# Nanobody edits against a bacterial Ig-like domain-containing protein

Target, a bacterial Ig-like domain-containing protein from Bacilli: MTVKESSISTTGLTVIFENNSDEQGVYSEDFLLEEEVEGNWYEVPTIVDEYGFAEPGYELPPSKTEEFTVDWESLYGNLDSGNYRIIKSMANVREPGDYDDYYLAAQFTIE

Starting nanobody, numbered sequentially along its chain: EVQLVESGGGLVQAGGSLRLSCVASGISARLGFHAWYRQPPGNERDWVATIGSGFIFYADSVKGRFTVSRDNAKNTLYLQMNSLEPEDTATYYCWDNYRQIWGQGTLVTVSS

Backbone model:
Amino acid sequence: MTVKESSISTTGLTVIFENNSDEQGVYSEDFLLEEEVEGNWYEVPTIVDEYGFAEPGYELPPSKTEEFTVDWESLYGNLDSGNYRIIKSMANVREPGDYDDYYLAAQFTIE
Amino acid sequence: EVQLVESGGGLVQAGGSLRLSCVASGISARLGFHAWYRQPPGNERDWVATIGSGFIFYADSVKGRFTVSRDNAKNTLYLQMNSLEPEDTATYYCWDNYRQIWGQGTLVTVSS
């Protein structure tokens, strides 16, 4: 997963998923932002007490590239200057009960 | 600090139902995969169900009887347990996969 550099703003960005495997990927709307502070990663605080992601299963077929646009303003507001990463969860699903779960990260900077 | 707190455990007769809740605190946002595990007395923790990223999976022993769900706005994971059997007696734990943390557990006792 990479960040589309031209898309970076204080309220959102677009990520690019590339499935170079022969397995079906599945992802959803959920994401997390972390900020690097003194060499460590910390979750960015939310500006609201309650926020829900929709949970559709988006497909990422083998050999496909997909874009996913994130707007975090309602959840995190406008980011301050700093070094960040966006985290997405991904699953490779072969059959019910036969899956691998993992996390994808991409770093970006807010000037 | 992120913490998971289970509730809703108790004593129930065979054939009965319980709904467990797992509330997460100290979480900035909701990410990825959450699971229920259970530990029968004197045994190891067994996987029960997983929810996340548009899928839900169950252990064979609970399929058709248990339903996992979550309310991401409230950082709450649920386990609806129906048609309970004495073999379902265990301490039930929730698990946050990204953060690699366990809850404290809630005891479920199913009497015959």

All structures and effects on binding described here were computed from models of the complex, not measured.

## Trial 1

With arginine in place of Phe33 (CDR1) and asparagine in place of Ser53 (CDR2), predicted affinity was essentially unchanged. Phe33 had rested against target Ser89, Met90, Ala91 and Asp101, whereas the arginine met Tyr99 and formed a salt bridge with Asp101. Asn53 preserved the serine's hydrogen bond to target Ser89. The new charge pair may only have offset the lost aromatic packing, and neither edit was kept.

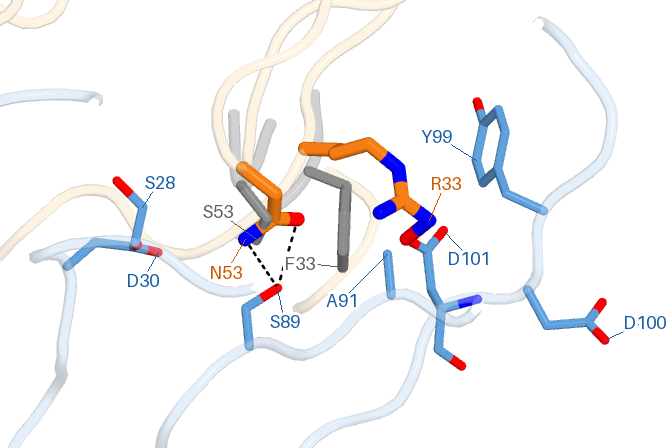
Arginine in place of Phe33 and asparagine in place of Ser53 near target Ser89, Tyr99 and Asp101, with old side chains gray, new ones orange and target residues blue. Only one of the repeated predictions is pictured each time, with dashes for its possible hydrogen bonds; a bond that most other predictions lack is treated as absent in the text.

## Trial 2

Proline in place of Phe33 and aspartate in place of Asn97 (CDR3) left predicted affinity about level. Pro33 touched only Asp101 of the target. Asp97 retained the hydrogen bond and packing with target Tyr103 but brought a negative charge close to Asp101. Binder Leu31 gained contact with target Ser89, while Ser53 lost its hydrogen bond there. The starting design remained the running best.

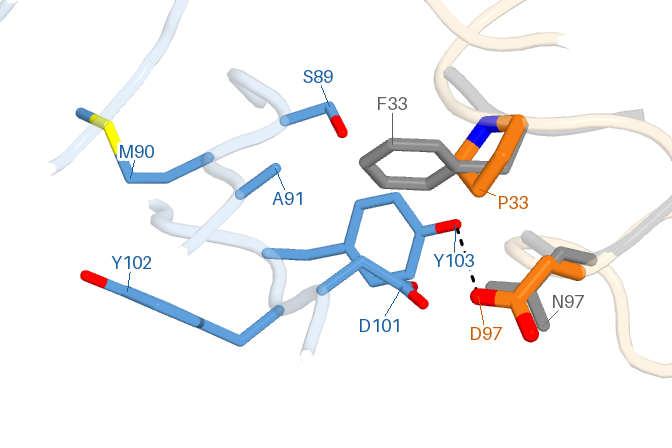
Proline in place of Phe33 and aspartate in place of Asn97, with target Ser89, Asp101 and Tyr103.

## Trial 3

Histidine in place of Ile27 (CDR1) and valine in place of Ser53 increased predicted affinity. Ile27 had only grazed target Glu43, whereas His27 hydrogen-bonded to Asp49 and the backbone of Thr46. Val53 exchanged the bond to target Ser89 for packing against Val26, Tyr27 and Ser28, a surface plausibly suited to a small nonpolar group. Binder Ala29 also reached target Phe53, although Thr50 lost its hold on target Tyr99. Either edit could explain the gain, and both entered the running best.

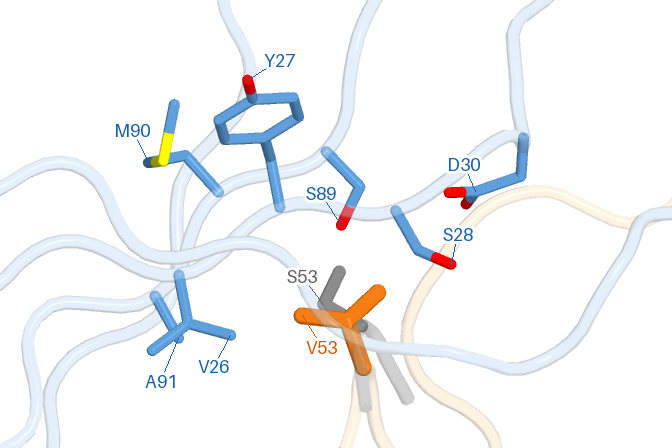
Valine in place of Ser53, with target Val26, Tyr27, Ser28 and Ser89.

## Trial 4

Predicted affinity decreased sharply with glutamine in place of Phe57 (CDR2) and phenylalanine in place of Tyr98 (CDR3). Phe57 had covered target Pro96, Gly97 and Tyr99. Tyr98 had lain against target Leu32, Ile87 and Tyr103, hydrogen-bonding to Glu34 and, through its backbone, to Tyr103. The variant could not be placed reliably and was discarded. Removing one residue's ring and the other's hydroxyl could each have contributed.

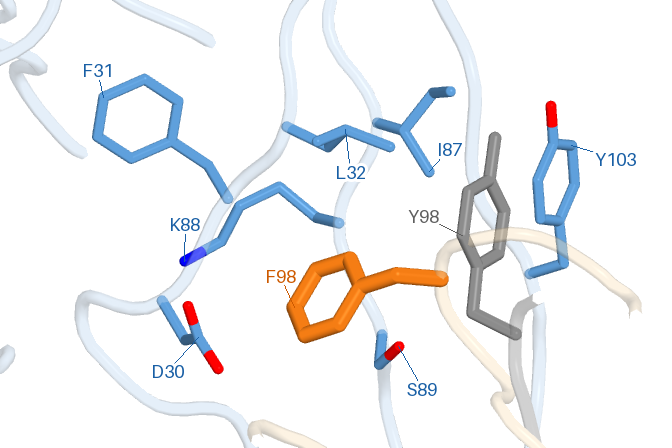
Phenylalanine in place of Tyr98, with target Leu32, Ile87 and Tyr103.

## Trial 5

Proline in place of Phe33 and aspartate in place of Asn97, now tested alongside His27 and Val53, increased predicted affinity. Phe33 had contacted target Ala91, Asp101 and Tyr103, but the proline had no consistent partner. Asp97 kept the hydrogen bond to Tyr103 and lost the one to Asp101, whose like charge stayed close. Framework Asn72 gained packing and a hydrogen bond with target Phe53.

The contacts at the edited positions did not explain the gain. Since the same pair had been neutral in trial 2, its effect apparently depended on the surrounding sequence. Both edits were carried forward.

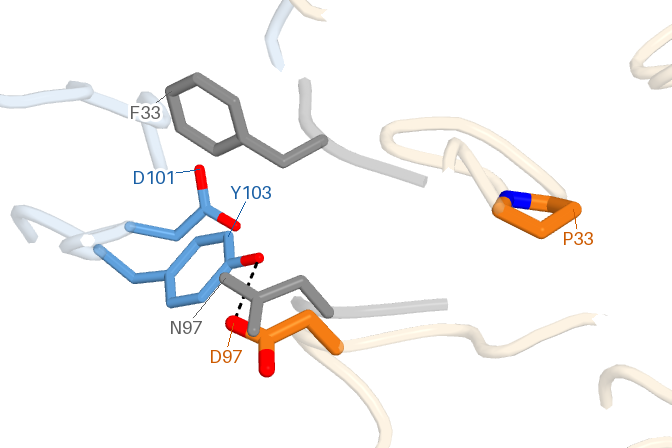
Proline in place of Phe33 and aspartate in place of Asn97 near target Asp101 and Tyr103, with the old binder superimposed on the new pose.

## Trial 6

Proline in place of Arg30 (CDR1) and asparagine in place of Tyr98 caused a large decrease in predicted affinity. Arg30 had formed a salt bridge with target Asp30, touched Leu32 and Leu75, and hydrogen-bonded to the Tyr51 backbone. No dependable model of the new complex emerged. Proline lacks arginine's charge and reach, and asparagine lacks tyrosine's broad ring, so either loss may have mattered. The running best stood.

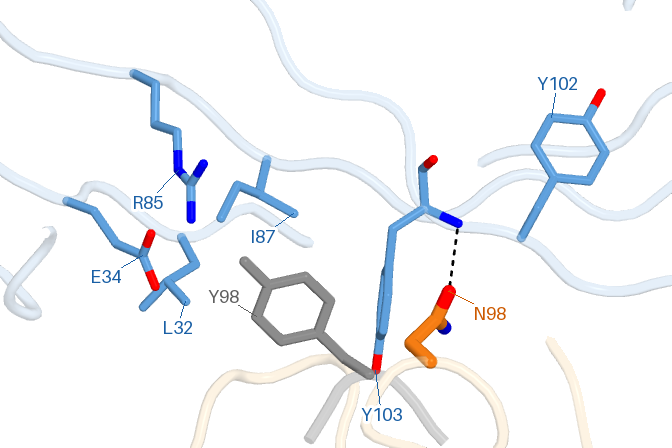
Asparagine in place of Tyr98, with target Leu32, Glu34, Ile87 and Tyr103.

## Trial 7

With lysine in place of His27 and asparagine in place of Leu31, both in CDR1, predicted affinity decreased steeply. Lys27 formed a salt bridge with target Asp49 but gave up the histidine's contact with Pro45 and backbone bonding to Thr46. Asn31 stayed against target Phe31 and Leu32 and bonded to the Phe31 backbone, but lost the leucine's contacts with Asp30 and Ile87. The new polar interactions seemed a poor exchange for backbone pairing and nonpolar packing, and both edits were dropped.

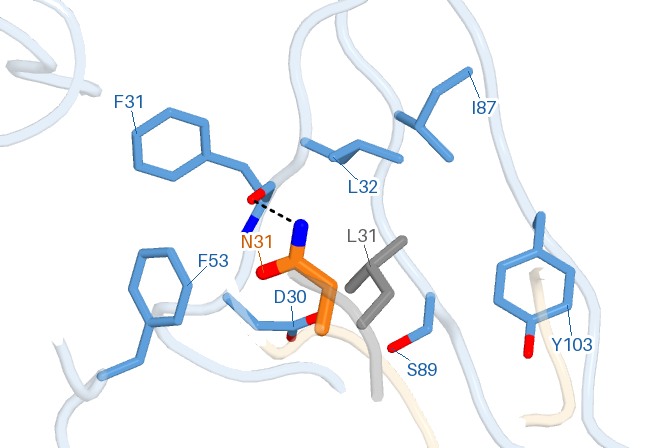
Asparagine in place of Leu31, with target Asp30, Phe31, Leu32 and Ile87.

## Trial 8

A large decrease in predicted affinity followed phenylalanine in place of Arg30 and lysine in place of Tyr98. Phe30 only brushed target Asp30 and Phe53, and the salt bridge was gone. Lys98 still lay along target Ile87 and Tyr103 and kept the backbone hydrogen bond, but lost Leu32 and Glu34. Despite its positive charge it did not pair with that glutamate, suggesting that shape mattered here. Neither edit was retained.

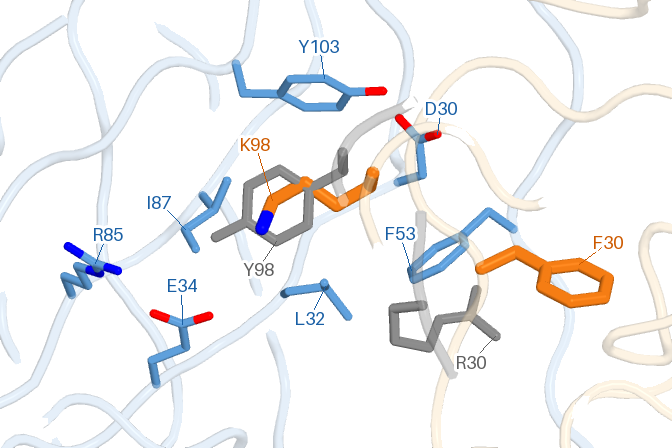
Lysine in place of Tyr98 and phenylalanine in place of Arg30, with target Asp30, Leu32, Glu34 and Tyr103.

## Trial 9

Lysine in place of Pro33 and aspartate in place of Phe55 (CDR2) increased predicted affinity. Unlike the proline, Lys33 reached target Asp101, though without a salt bridge. Asp55 kept the phenylalanine's contact with target Tyr99 and lost Val93. Binder Val53 traded target Ser28 for Ser89 and gained a backbone hydrogen bond to Asp101, while binder Arg99 settled against target Glu43.

Binder Asp97 was also no longer close to target Asp101. Reduced repulsion and a better-seated CDR2 may have helped, although the edits' contributions could not be separated. This variant became the running best.

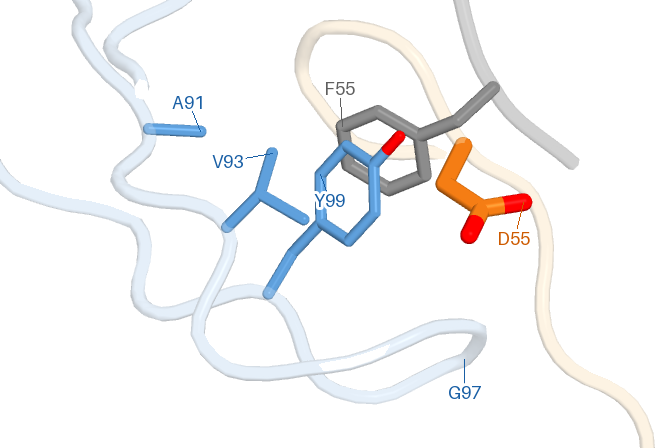
Aspartate in place of Phe55, with target Val93, Gly97 and Tyr99.

## Trial 10

Predicted affinity decreased greatly with asparagine in place of Phe57 and leucine in place of Asp97. Phe57 had rested on target Gly97 and Tyr99, and Asp97 had hydrogen-bonded to target Tyr103. The variant's position on the target was uncertain. Asparagine offers less nonpolar surface and a leucine side chain cannot hydrogen-bond, so both edits were plausible causes. Neither was kept.

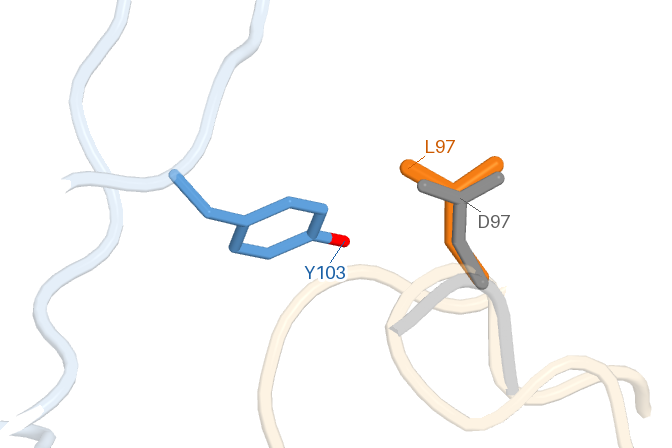
Leucine in place of Asp97 near target Tyr103, with the variant superimposed on the earlier design's pose.

## Trial 11

Tryptophan in place of Phe57 and histidine in place of Tyr98 decreased predicted affinity substantially. Both positions remained aromatic, yet no trustworthy binding arrangement was found. Histidine, being shorter and more polar, may have failed to span target Leu32, Ile87 and Glu34, or tryptophan may have been too bulky beside target Gly97 and Tyr99. The running best was unchanged.

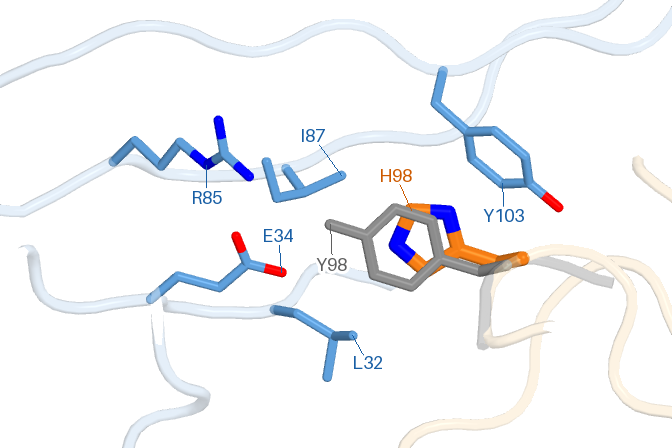
Histidine in place of Tyr98 near target Leu32, Glu34 and Ile87, with the variant superimposed on the earlier design's pose.

## Trial 12

Valine in place of Leu31 and serine in place of Gly32 (CDR1) decreased predicted affinity. Val31 still met target Asp30, Phe31 and Leu32 and gained a backbone hydrogen bond to Ser89, but fell short of Ile87, Lys88 and Tyr103. Ser32 lost the glycine's backbone bond to target Asp30 and only skimmed Tyr103. Binder His27 also lost its bond to target Asp49. The loop may have needed leucine's length, glycine's conformational freedom, or both, and the edits were set aside.

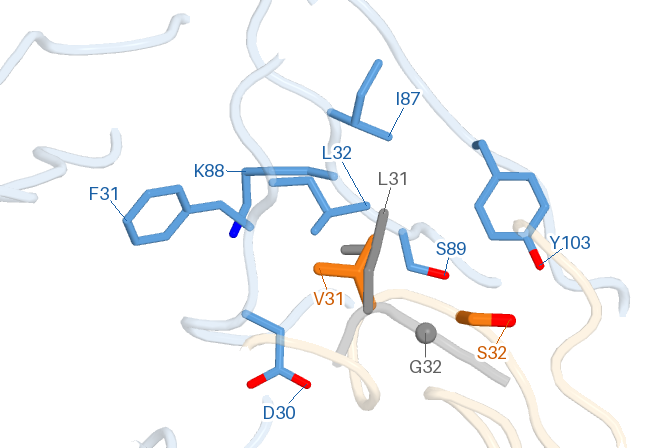
Valine in place of Leu31 and serine in place of Gly32, with target Asp30, Phe31, Ile87 and Tyr103.

## Trial 13

With methionine in place of Ser28 (CDR1) and glutamine in place of Tyr98, the decrease in predicted affinity was large. Ser28 had made a backbone hydrogen bond to target Thr46, which a bulkier residue might have disturbed. Glutamine can hydrogen-bond but has no ring to lay against target Leu32 and Ile87. Without a reliable model of the complex, neither explanation could be checked, and the variant was dropped.

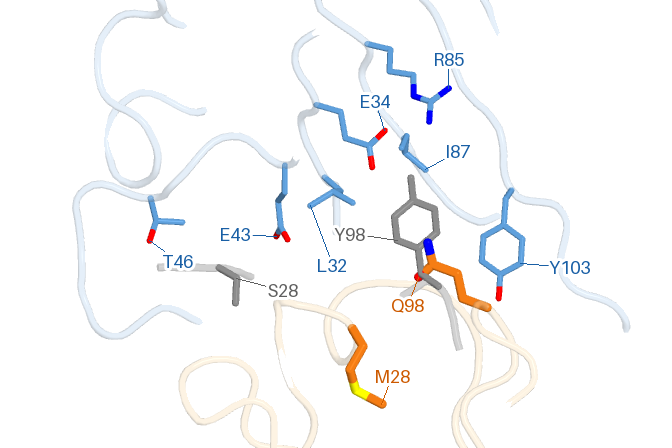
Glutamine in place of Tyr98 and methionine in place of Ser28, with target Glu34, Thr46, Ile87 and Tyr103.

## Trial 14

Leucine in place of Ser28 and isoleucine in place of Tyr98 decreased predicted affinity markedly. The new contacts could not be assigned with confidence. Isoleucine is nonpolar but cannot reproduce the hydrogen bond to target Glu34, and added bulk at binder position 28 again confounded the result. Neither edit was carried forward.

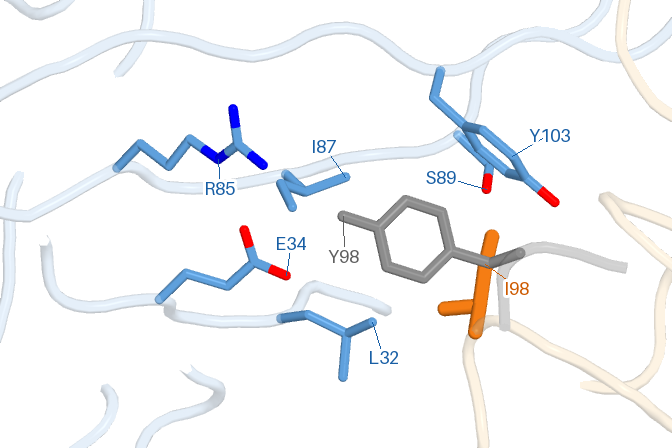
Isoleucine in place of Tyr98, with target Leu32, Glu34, Ile87 and Tyr103.

## Trial 15

Tyrosine in place of Gly54 (CDR2) and isoleucine in place of Phe57 made little difference to predicted affinity. Gly54 had scarcely reached target Tyr99, whereas Tyr54 lay against both Val93 and Tyr99. Ile57 lost target Gly97 and kept only a marginal contact with Tyr99. The new ring may have compensated for the one removed, so Phe57 was replaceable at least in this pairing. The running best was retained.

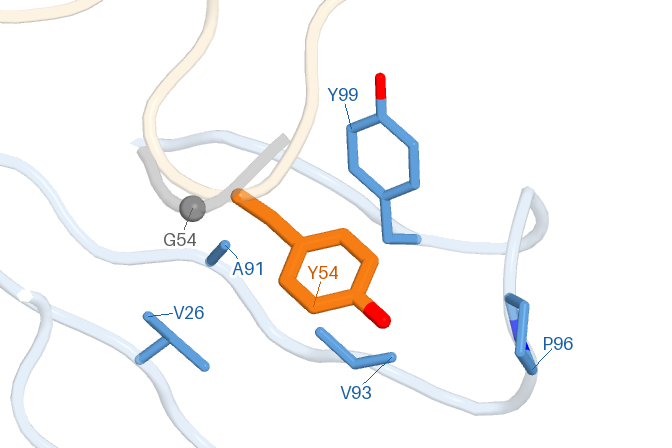
Tyrosine in place of Gly54, with target Val93, Pro96 and Tyr99.

## Trial 16

Predicted affinity decreased heavily with tyrosine in place of Asp97 and histidine in place of Tyr98. The edits replaced both CDR3 residues that had hydrogen-bonded to target Tyr103, and the resulting complex was too uncertain to interpret. A tyrosine moved one position along the loop apparently did not substitute for Tyr98, and the variant was not kept.

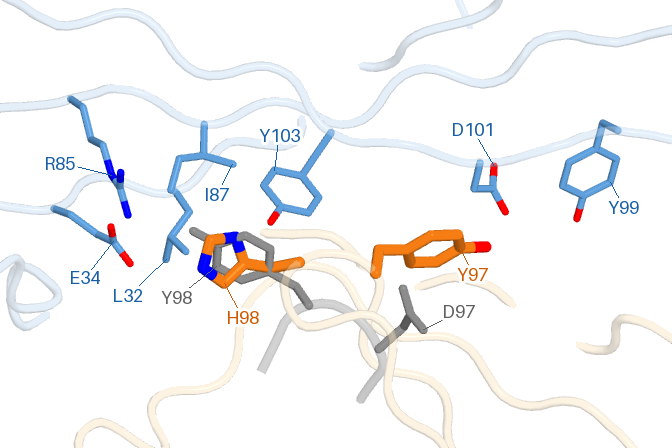
Histidine in place of Tyr98 and tyrosine in place of Asp97, with target Glu34, Ile87, Asp101 and Tyr103.

## The overall best and what the predictions favored

The overall best came from trial 9 and differed from the start by His27, Lys33, Val53, Asp55 and Asp97. Its predicted affinity was far higher than the starting design's, although the modelled interface was only moderately confident.

Final sequence: EVQLVESGGGLVQAGGSLRLSCVASGHSARLGKHAWYRQPPGNERDWVATIGVGDIFYADSVKGRFTVSRDNAKNTLYLQMNSLEPEDTATYYCWDDYRQIWGQGTLVTVSS

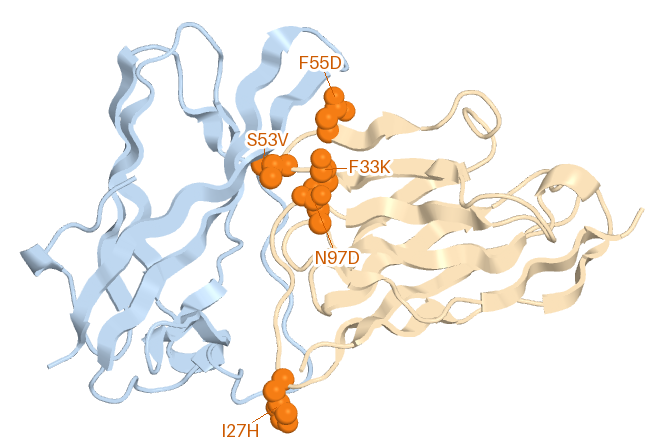
The whole final complex, with the target pale blue, the binder pale orange and side chains that differ from the start as orange spheres.

The predictions favored nonpolar cover of target Leu32, Ile87 and Tyr103, supplied by binder Leu31 and Tyr98, with the tyrosine also hydrogen-bonding to Glu34. Around this core they favored His27 and Ser28 bonding to target Thr46, Gly32 bonding to target Asp30, and a small polar residue at binder position 97 facing Tyr103. In CDR2, the preferred arrangement set a compact nonpolar Val53 against target Val26 and Tyr27 and an aromatic ring against target Tyr99. Binder Arg99 paired with target Glu43, while position 33 tolerated varied side chains.

The predictions argued against replacing Tyr98 or Arg30, shortening Leu31 or making it polar, enlarging Ser28 or Gly32, and placing a large hydrophobic residue at position 97. Each of these changes was tested only alongside another, so the case was strongest for Tyr98, where every replacement accompanied a large predicted loss. Although the target surface was acidic, the predictions gave no reason to trade close packing or backbone hydrogen bonds for an added salt bridge.